The target is a DUF427 domain-containing protein from Actinomycetes.

Target sequence: MTGTKPGGSAPMPTTVTATYAGTVLARAERTVFLEGNHYFPRETVDEDALEKSWLRTLCYWKGIARYYHVQAGGHRITNAAWAYPLPSPLAGRIRNMVAFDTGTGILVQEQPGRPGSP

Starting minibinder sequence: QQQQMQQQFQQQMEEVAEKFIAAMKKKAEAGGDIKDVTVEFEMPVDNEEYLRMMTEMLRLQYEDFLKNQ

The two are predicted to dock like this:
């Protein structure tokens, strides 16, 4: 493709964002993509947007997920995020990462980053 | 009090195990893949050791289910 930018051997960074109604919940240059969900490193997530929930789900090979309610732009979205604090060995790469339920209206999008952005 | 919390946790483990077994049976009867089974429950206590014990118990129930199919 003649449209491919010459920039050396390194690919341009890709930014993944999670938003609800324009409010940014997370923004990361790298996520783990697993079973159709982007898992965001915990440090890239707006912790003020996460409210602890008592809800858990169990998956044999991922372990036990803990859920969070998501606070975004004056809205509270029940059980719309989850993480695996103690994942089973097959899912170790998502430890301490947060995923969002896109069925609730949370958008998770990949966008090419701009060269030279921090 | 410690003994009382342990008894409450044991009861929860048994209830979750029963739900998990039932969900695996239902999935298998429908011809589905039981590794995709999920079970919802509430845990109003943030206790890493209890979470670890629950995770191990469920892994053992899954393995036992596979042996008895």

All structures and binding effects described here are computed predictions, not laboratory measurements.

The first design gives the binder valine in place of Met43, which hydrogen-bonds through backbone to target Trp54 and Arg56, and lysine in place of Leu51, which touches target Ile64 and Leu86. The predicted effect is strongly negative. No reliable complex emerges, perhaps because lysine brings charge into a hydrophobic patch.

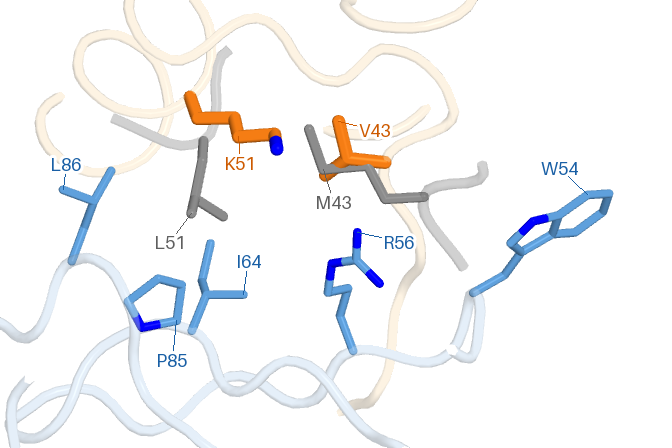
Valine and lysine in place of Met43 and Leu51, overlaid on the earlier pose near target Arg56 and Ile64 (old side chains gray, new orange, target blue). The close-ups each come from a single predicted structure, whose polar contacts are dashed; only those that persist from model to model count as bonds in the text.

Again from the start, phenylalanine goes in place of Leu51, beside target Ile64 and Leu86, and alanine in place of Arg59, which grazes target Tyr60. The pair is predicted to be tolerated but is not kept. Phe51 also reaches target Arg56 and Pro85, suggesting room for a larger hydrophobic group, though the added contacts bring no net gain.

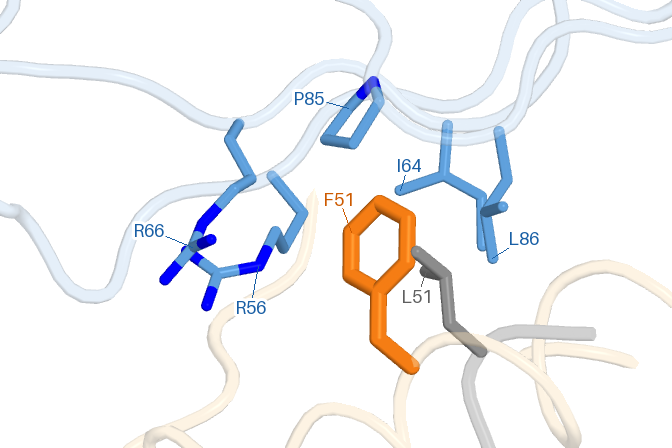
Phenylalanine in place of Leu51, among target Arg56, Ile64, Pro85 and Leu86.

Next come leucine in place of Glu40, lysine in place of Glu42 and threonine in place of Tyr62, residues that touch target Thr57, Trp54 and Tyr60, respectively. This is predicted to be damaging. The pose becomes uncertain; removing acids near a basic target surface may contribute.

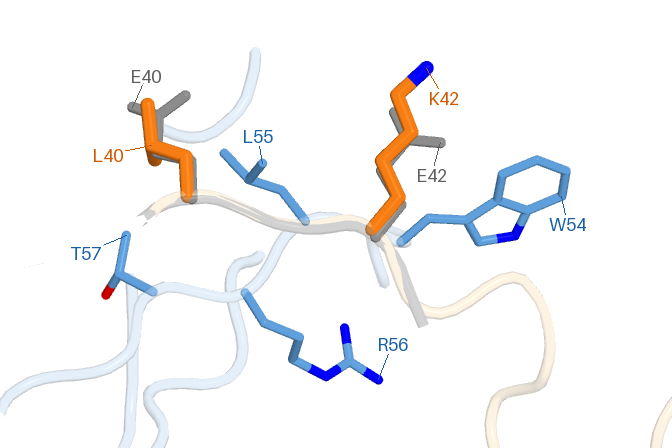
Leucine and lysine in place of Glu40 and Glu42, near target Trp54 and Thr57.

Aspartate in place of Glu40, beside target Thr57, accompanies alanine in place of Phe41, which pairs with the backbone of target Arg56 and rests against target Ile64. The predicted effect is sharply negative. The binder finds no dependable position, plausibly because the aromatic ring anchors its strand.

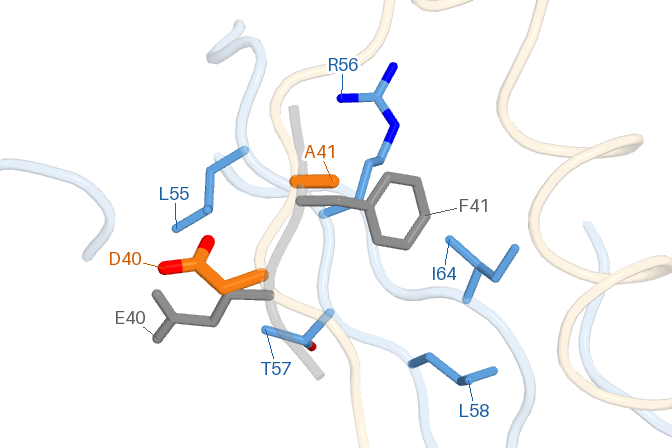
Aspartate and alanine in place of Glu40 and Phe41, overlaid near target Thr57 and Ile64.

Another design has arginine in place of Glu40, isoleucine in place of Val45 and aspartate in place of Glu48, which meet target Thr57, Arg56 (faintly) and Leu86. It is predicted to be tolerated, and the starting design stays. Arg40 touches target Leu55 and Thr57 while Asp48 loosens its contact, so position 40 apparently need not be acidic.

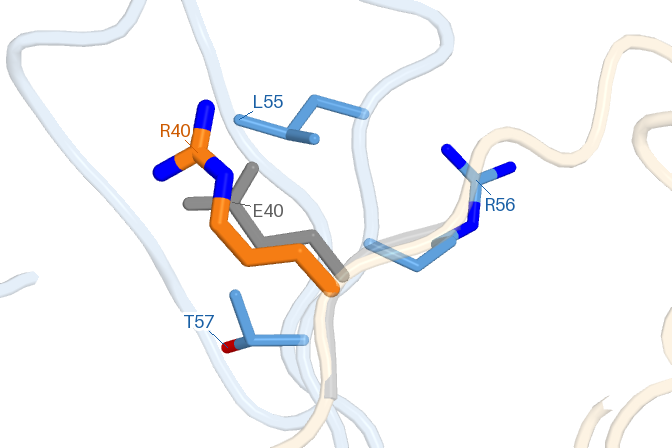
Arginine in place of Glu40, near target Leu55 and Thr57.

Arginine in place of Glu40 recurs with asparagine in place of Pro44 and lysine in place of Glu48; the originals touch target Thr57, Trp54 and Leu86. Here the predicted effect is negative, and the pose is unresolved. Since Arg40 was accommodated before, suspicion falls on the other replacements.

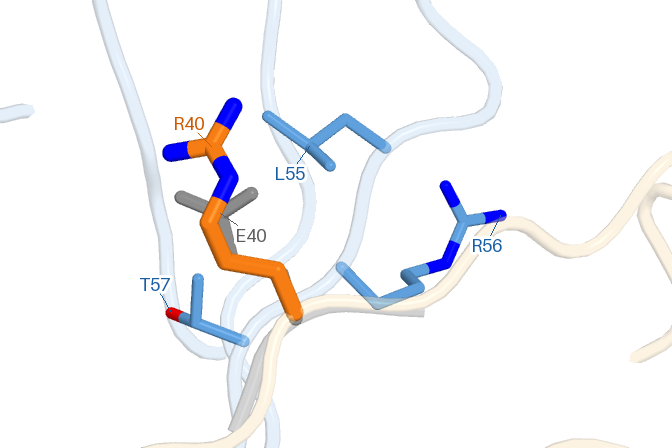
Arginine in place of Glu40, beside target Leu55, Arg56 and Thr57.

The next design puts valine in place of Thr38, which skims target Leu58 and Cys59, threonine in place of Val45, which skims target Arg56, and valine in place of the binder's Leu58, which contacts the target's Leu58. It is predicted to be highly advantageous and becomes the best design so far. Val38 lies against target Thr57, Thr45 gains a backbone hydrogen bond to target Arg56, and Val58 also reaches target Tyr60. The strand seems better seated, though no single replacement can be credited.

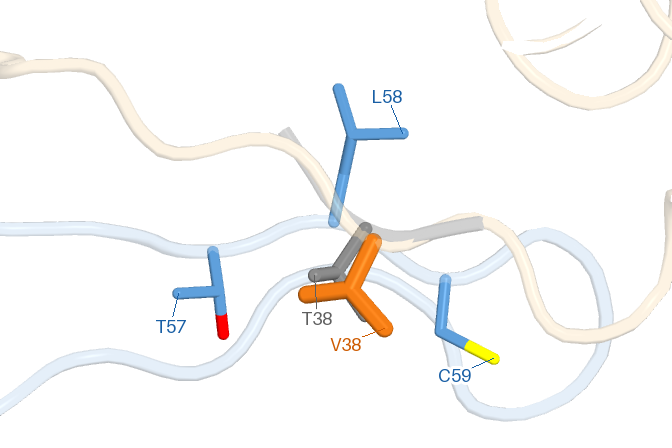
Valine in place of Thr38, near target Thr57, Leu58 and Cys59.

On this background come glutamate in place of Lys35, beside target Tyr60, phenylalanine in place of Val38, beside target Thr57, and isoleucine in place of Val58, beside target Leu58 and Tyr60. The predicted effect is strongly negative. Glu35 hydrogen-bonds to target Tyr60, but positions 38, 39 and 58 lose packing, suggesting that the larger side chains fit poorly.

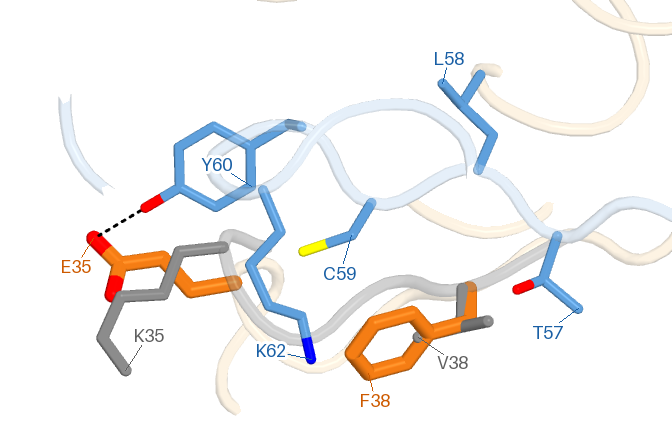
Glutamate and phenylalanine in place of Lys35 and Val38, near target Cys59 and Tyr60.

Isoleucine in place of Phe20, which contacts target Leu58, joins serine in place of Val37, which brushes it, and tryptophan in place of Tyr62, which contacts target Tyr60. Together they are predicted to be very damaging. Local contacts persist, but binder Leu51 loses target Pro85 and Leu86, hinting at a shifted helix.

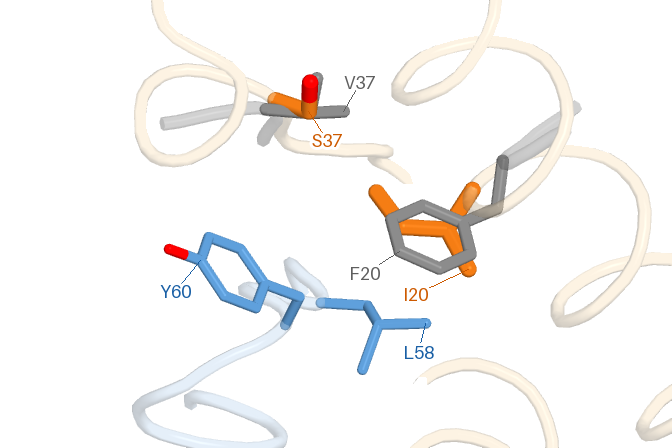
Isoleucine and serine in place of Phe20 and Val37, near target Leu58 and Tyr60.

Asparagine goes in place of Phe41, which touches target Arg56, Leu58 and Ile64, with isoleucine in place of both Glu48 and Leu51, neighbors of target Leu86. A large negative effect is predicted. No trustworthy pose remains, again consistent with a need for the ring at 41.

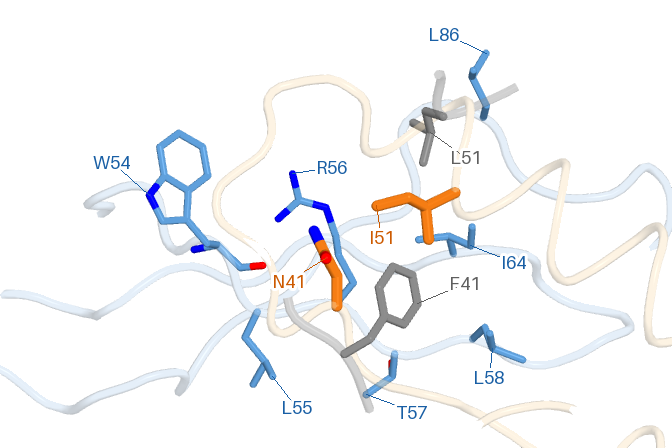
Asparagine and isoleucine in place of Phe41 and Leu51, overlaid near target Arg56 and Ile64.

Lysine in place of Asp46, a salt-bridge partner of target Lys52, Arg56 and Arg66, is paired with methionine in place of Tyr62, beside target Tyr60. This design is predicted to be severely damaging. Its placement is uncertain, probably because lysine repels the basic cluster.

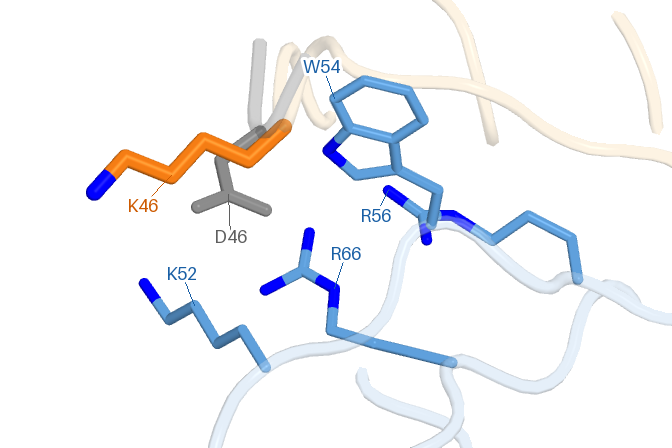
Lysine in place of Asp46, near target Lys52, Arg56 and Arg66.

Glutamate in place of Pro44, beside target Trp54, comes with glutamine in place of Met53, which has no stable target contact, and arginine in place of Tyr62, beside target Tyr60. The predicted effect is positive, making this the best design so far. Arg62 keeps the packing and hydrogen-bonds to target Ser88, while binder Phe20, Met24 and Ile34 gather around target Tyr60. These contacts may explain the gain.

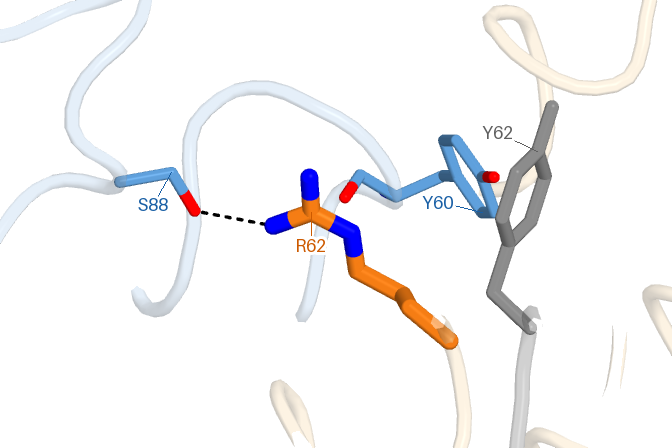
Arginine in place of Tyr62, with target Tyr60 and Ser88.

That design then receives tryptophan in place of Thr45 and asparagine in place of Arg62, hydrogen-bond partners of target Arg56 and Ser88, respectively. The combination is predicted to be highly damaging. Both bonds disappear, which likely outweighs the bond Asn62 makes to the backbone of target Tyr60.

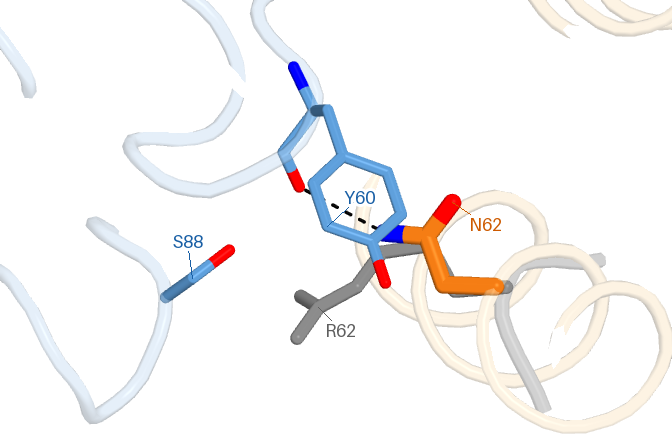
Asparagine in place of Arg62, with target Tyr60 and Ser88.

Proline in place of Val37 and isoleucine in place of Val39 alter residues paired with the backbone of target Tyr60 and Leu58, alongside proline in place of Glu44, beside target Trp54. The predicted effect is strongly negative. Pro37 has no amide hydrogen, a likely reason its pairing vanishes, and Ile39 keeps its backbone bond but loses packing.

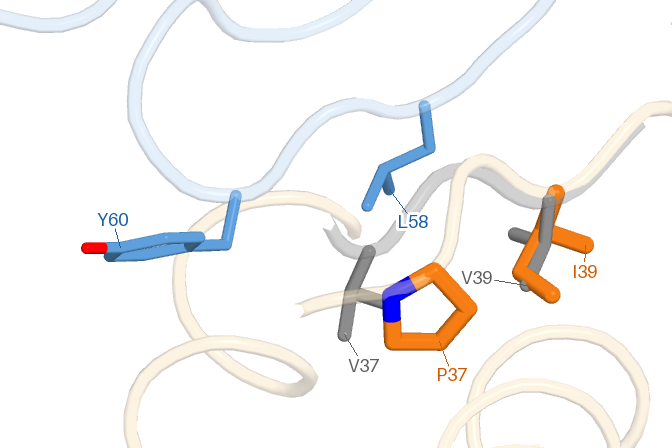
Proline and isoleucine in place of Val37 and Val39, near target Leu58 and Tyr60.

Proline in place of Glu44, beside target Trp54, is next combined with lysine in place of Leu66, which grazes target Tyr60. This is predicted to be advantageous and becomes the best design so far. The contacts are essentially unchanged and do not explain why, although proline may stiffen the loop.

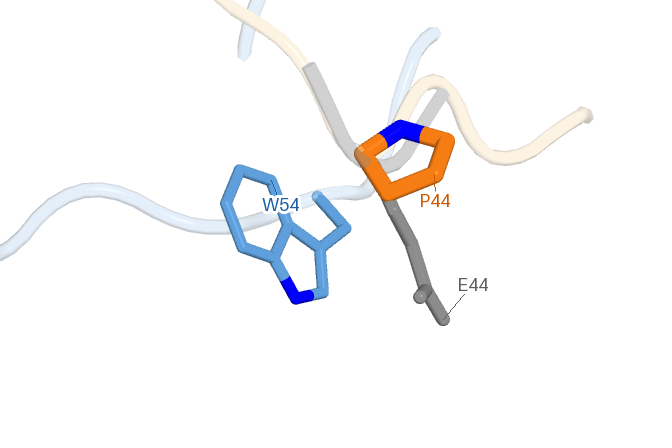
Proline in place of Glu44, beside target Trp54.

From there, lysine goes in place of Ile34, beside target Tyr60, valine in place of Phe41, beside target Arg56, Leu58 and Ile64, and glutamate in place of Asp46, at the target's basic cluster. The predicted effect is sharply negative. No convincing complex forms, echoing earlier losses of Phe41, though any of the three could contribute.

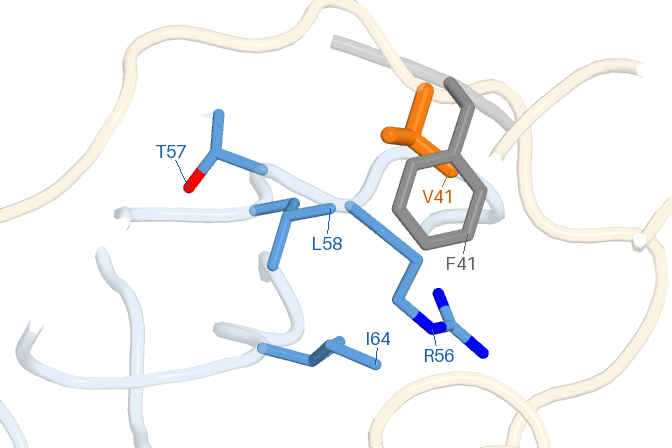
Valine in place of Phe41, overlaid near target Arg56, Leu58 and Ile64.

Another design has glutamine in place of Asp46, at the basic cluster, tyrosine in place of Thr55, beside target Leu86, and valine in place of Arg62, bonded to target Tyr60 and Ser88. It is predicted to be very damaging. Tyr55 reaches target Tyr60, Gly63, Ile64 and Ser88, but apparently cannot offset the lost salt bridges and hydrogen bonds.

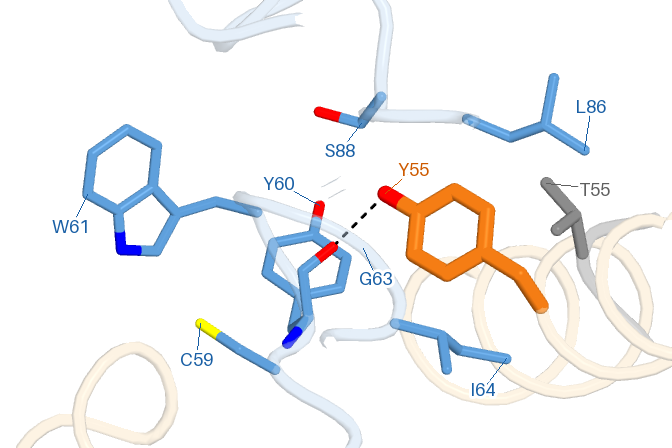
Tyrosine in place of Thr55, among target Tyr60, Ile64 and Ser88.

Aspartate in place of both Glu40 and Glu42, which touch target Leu55 and Trp54, accompanies glycine in place of the salt-bridging Asp46. A negative effect is predicted. Gly46 makes no lasting contact, Asp40 only brushes the target and Thr45 loses its bond to target Arg56, so the loop is probably less firmly held.

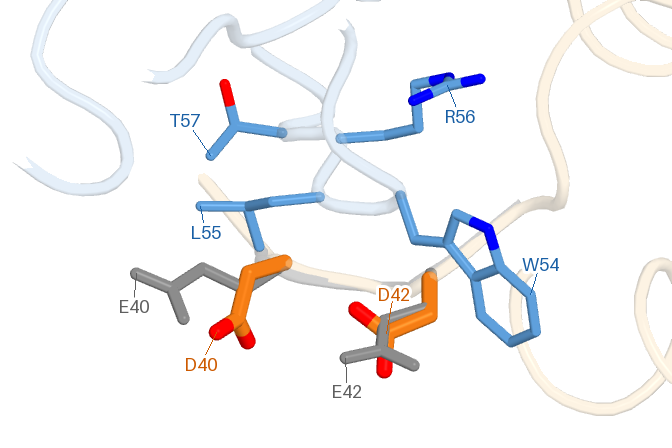
Aspartate in place of Glu40 and Glu42, near target Trp54 and Leu55.

Isoleucine in place of Val16, which skims target Leu58, comes with tryptophan in place of Ile34, beside target Tyr60, and asparagine in place of Val39, which pairs with and rests against target Leu58. The design is predicted to be severely damaging. Its pose is unreliable, perhaps because asparagine suits neither a strand nor a hydrophobic neighbor.

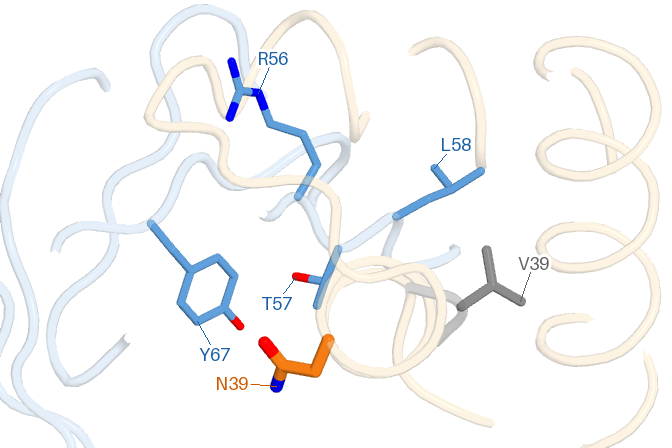
Asparagine in place of Val39, overlaid near target Thr57 and Leu58.

The best design overall carries Val38, Thr45, Gln53, Val58, Arg62 and Lys66, with Pro44 restored. Relative to the start, its predicted effect is strongly positive, and its interface is modelled with confidence.

Final sequence: QQQQMQQQFQQQMEEVAEKFIAAMKKKAEAGGDIKDVVVEFEMPTDNEEYLRQMTEMVRLQREDFKKNQ

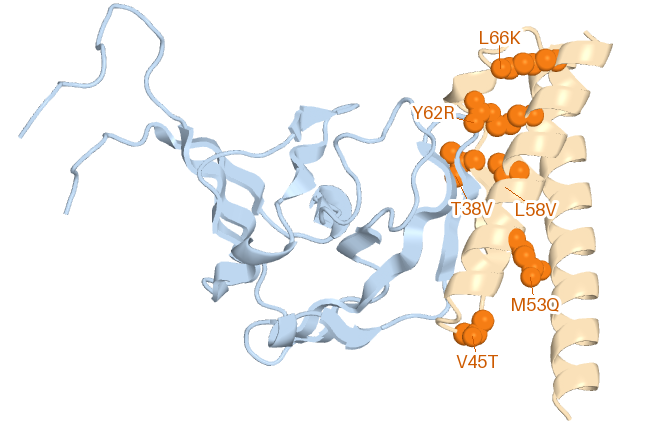
The final complex, with the target pale blue, the binder pale orange and side chains differing from the start as orange spheres.

The predictions favor a binder whose residues 37, 39, 41 and 43 pair with the backbone of target Tyr60, Leu58, Arg56 and Trp54. Along this stretch they favor valines at 37 to 39 and phenylalanine at 41, followed by a loop with threonine at 45 and aspartate at 46, the acid facing target Lys52, Arg56 and Arg66. In the second helix, they favor leucine or phenylalanine at 51 against target Ile64 and Leu86, a compact valine at 58, and an arginine at 62 long enough to reach target Tyr60 and Ser88. Hydrophobic binder residues 20, 24 and 34 also surround target Tyr60.

The predictions disfavor designs that lose the ring at 41 or the aspartate at 46, or that put proline at 37, bulk at 38 or 45, a polar group at 39 or charge at 51. Because every design combines replacements, these individual preferences remain inferences.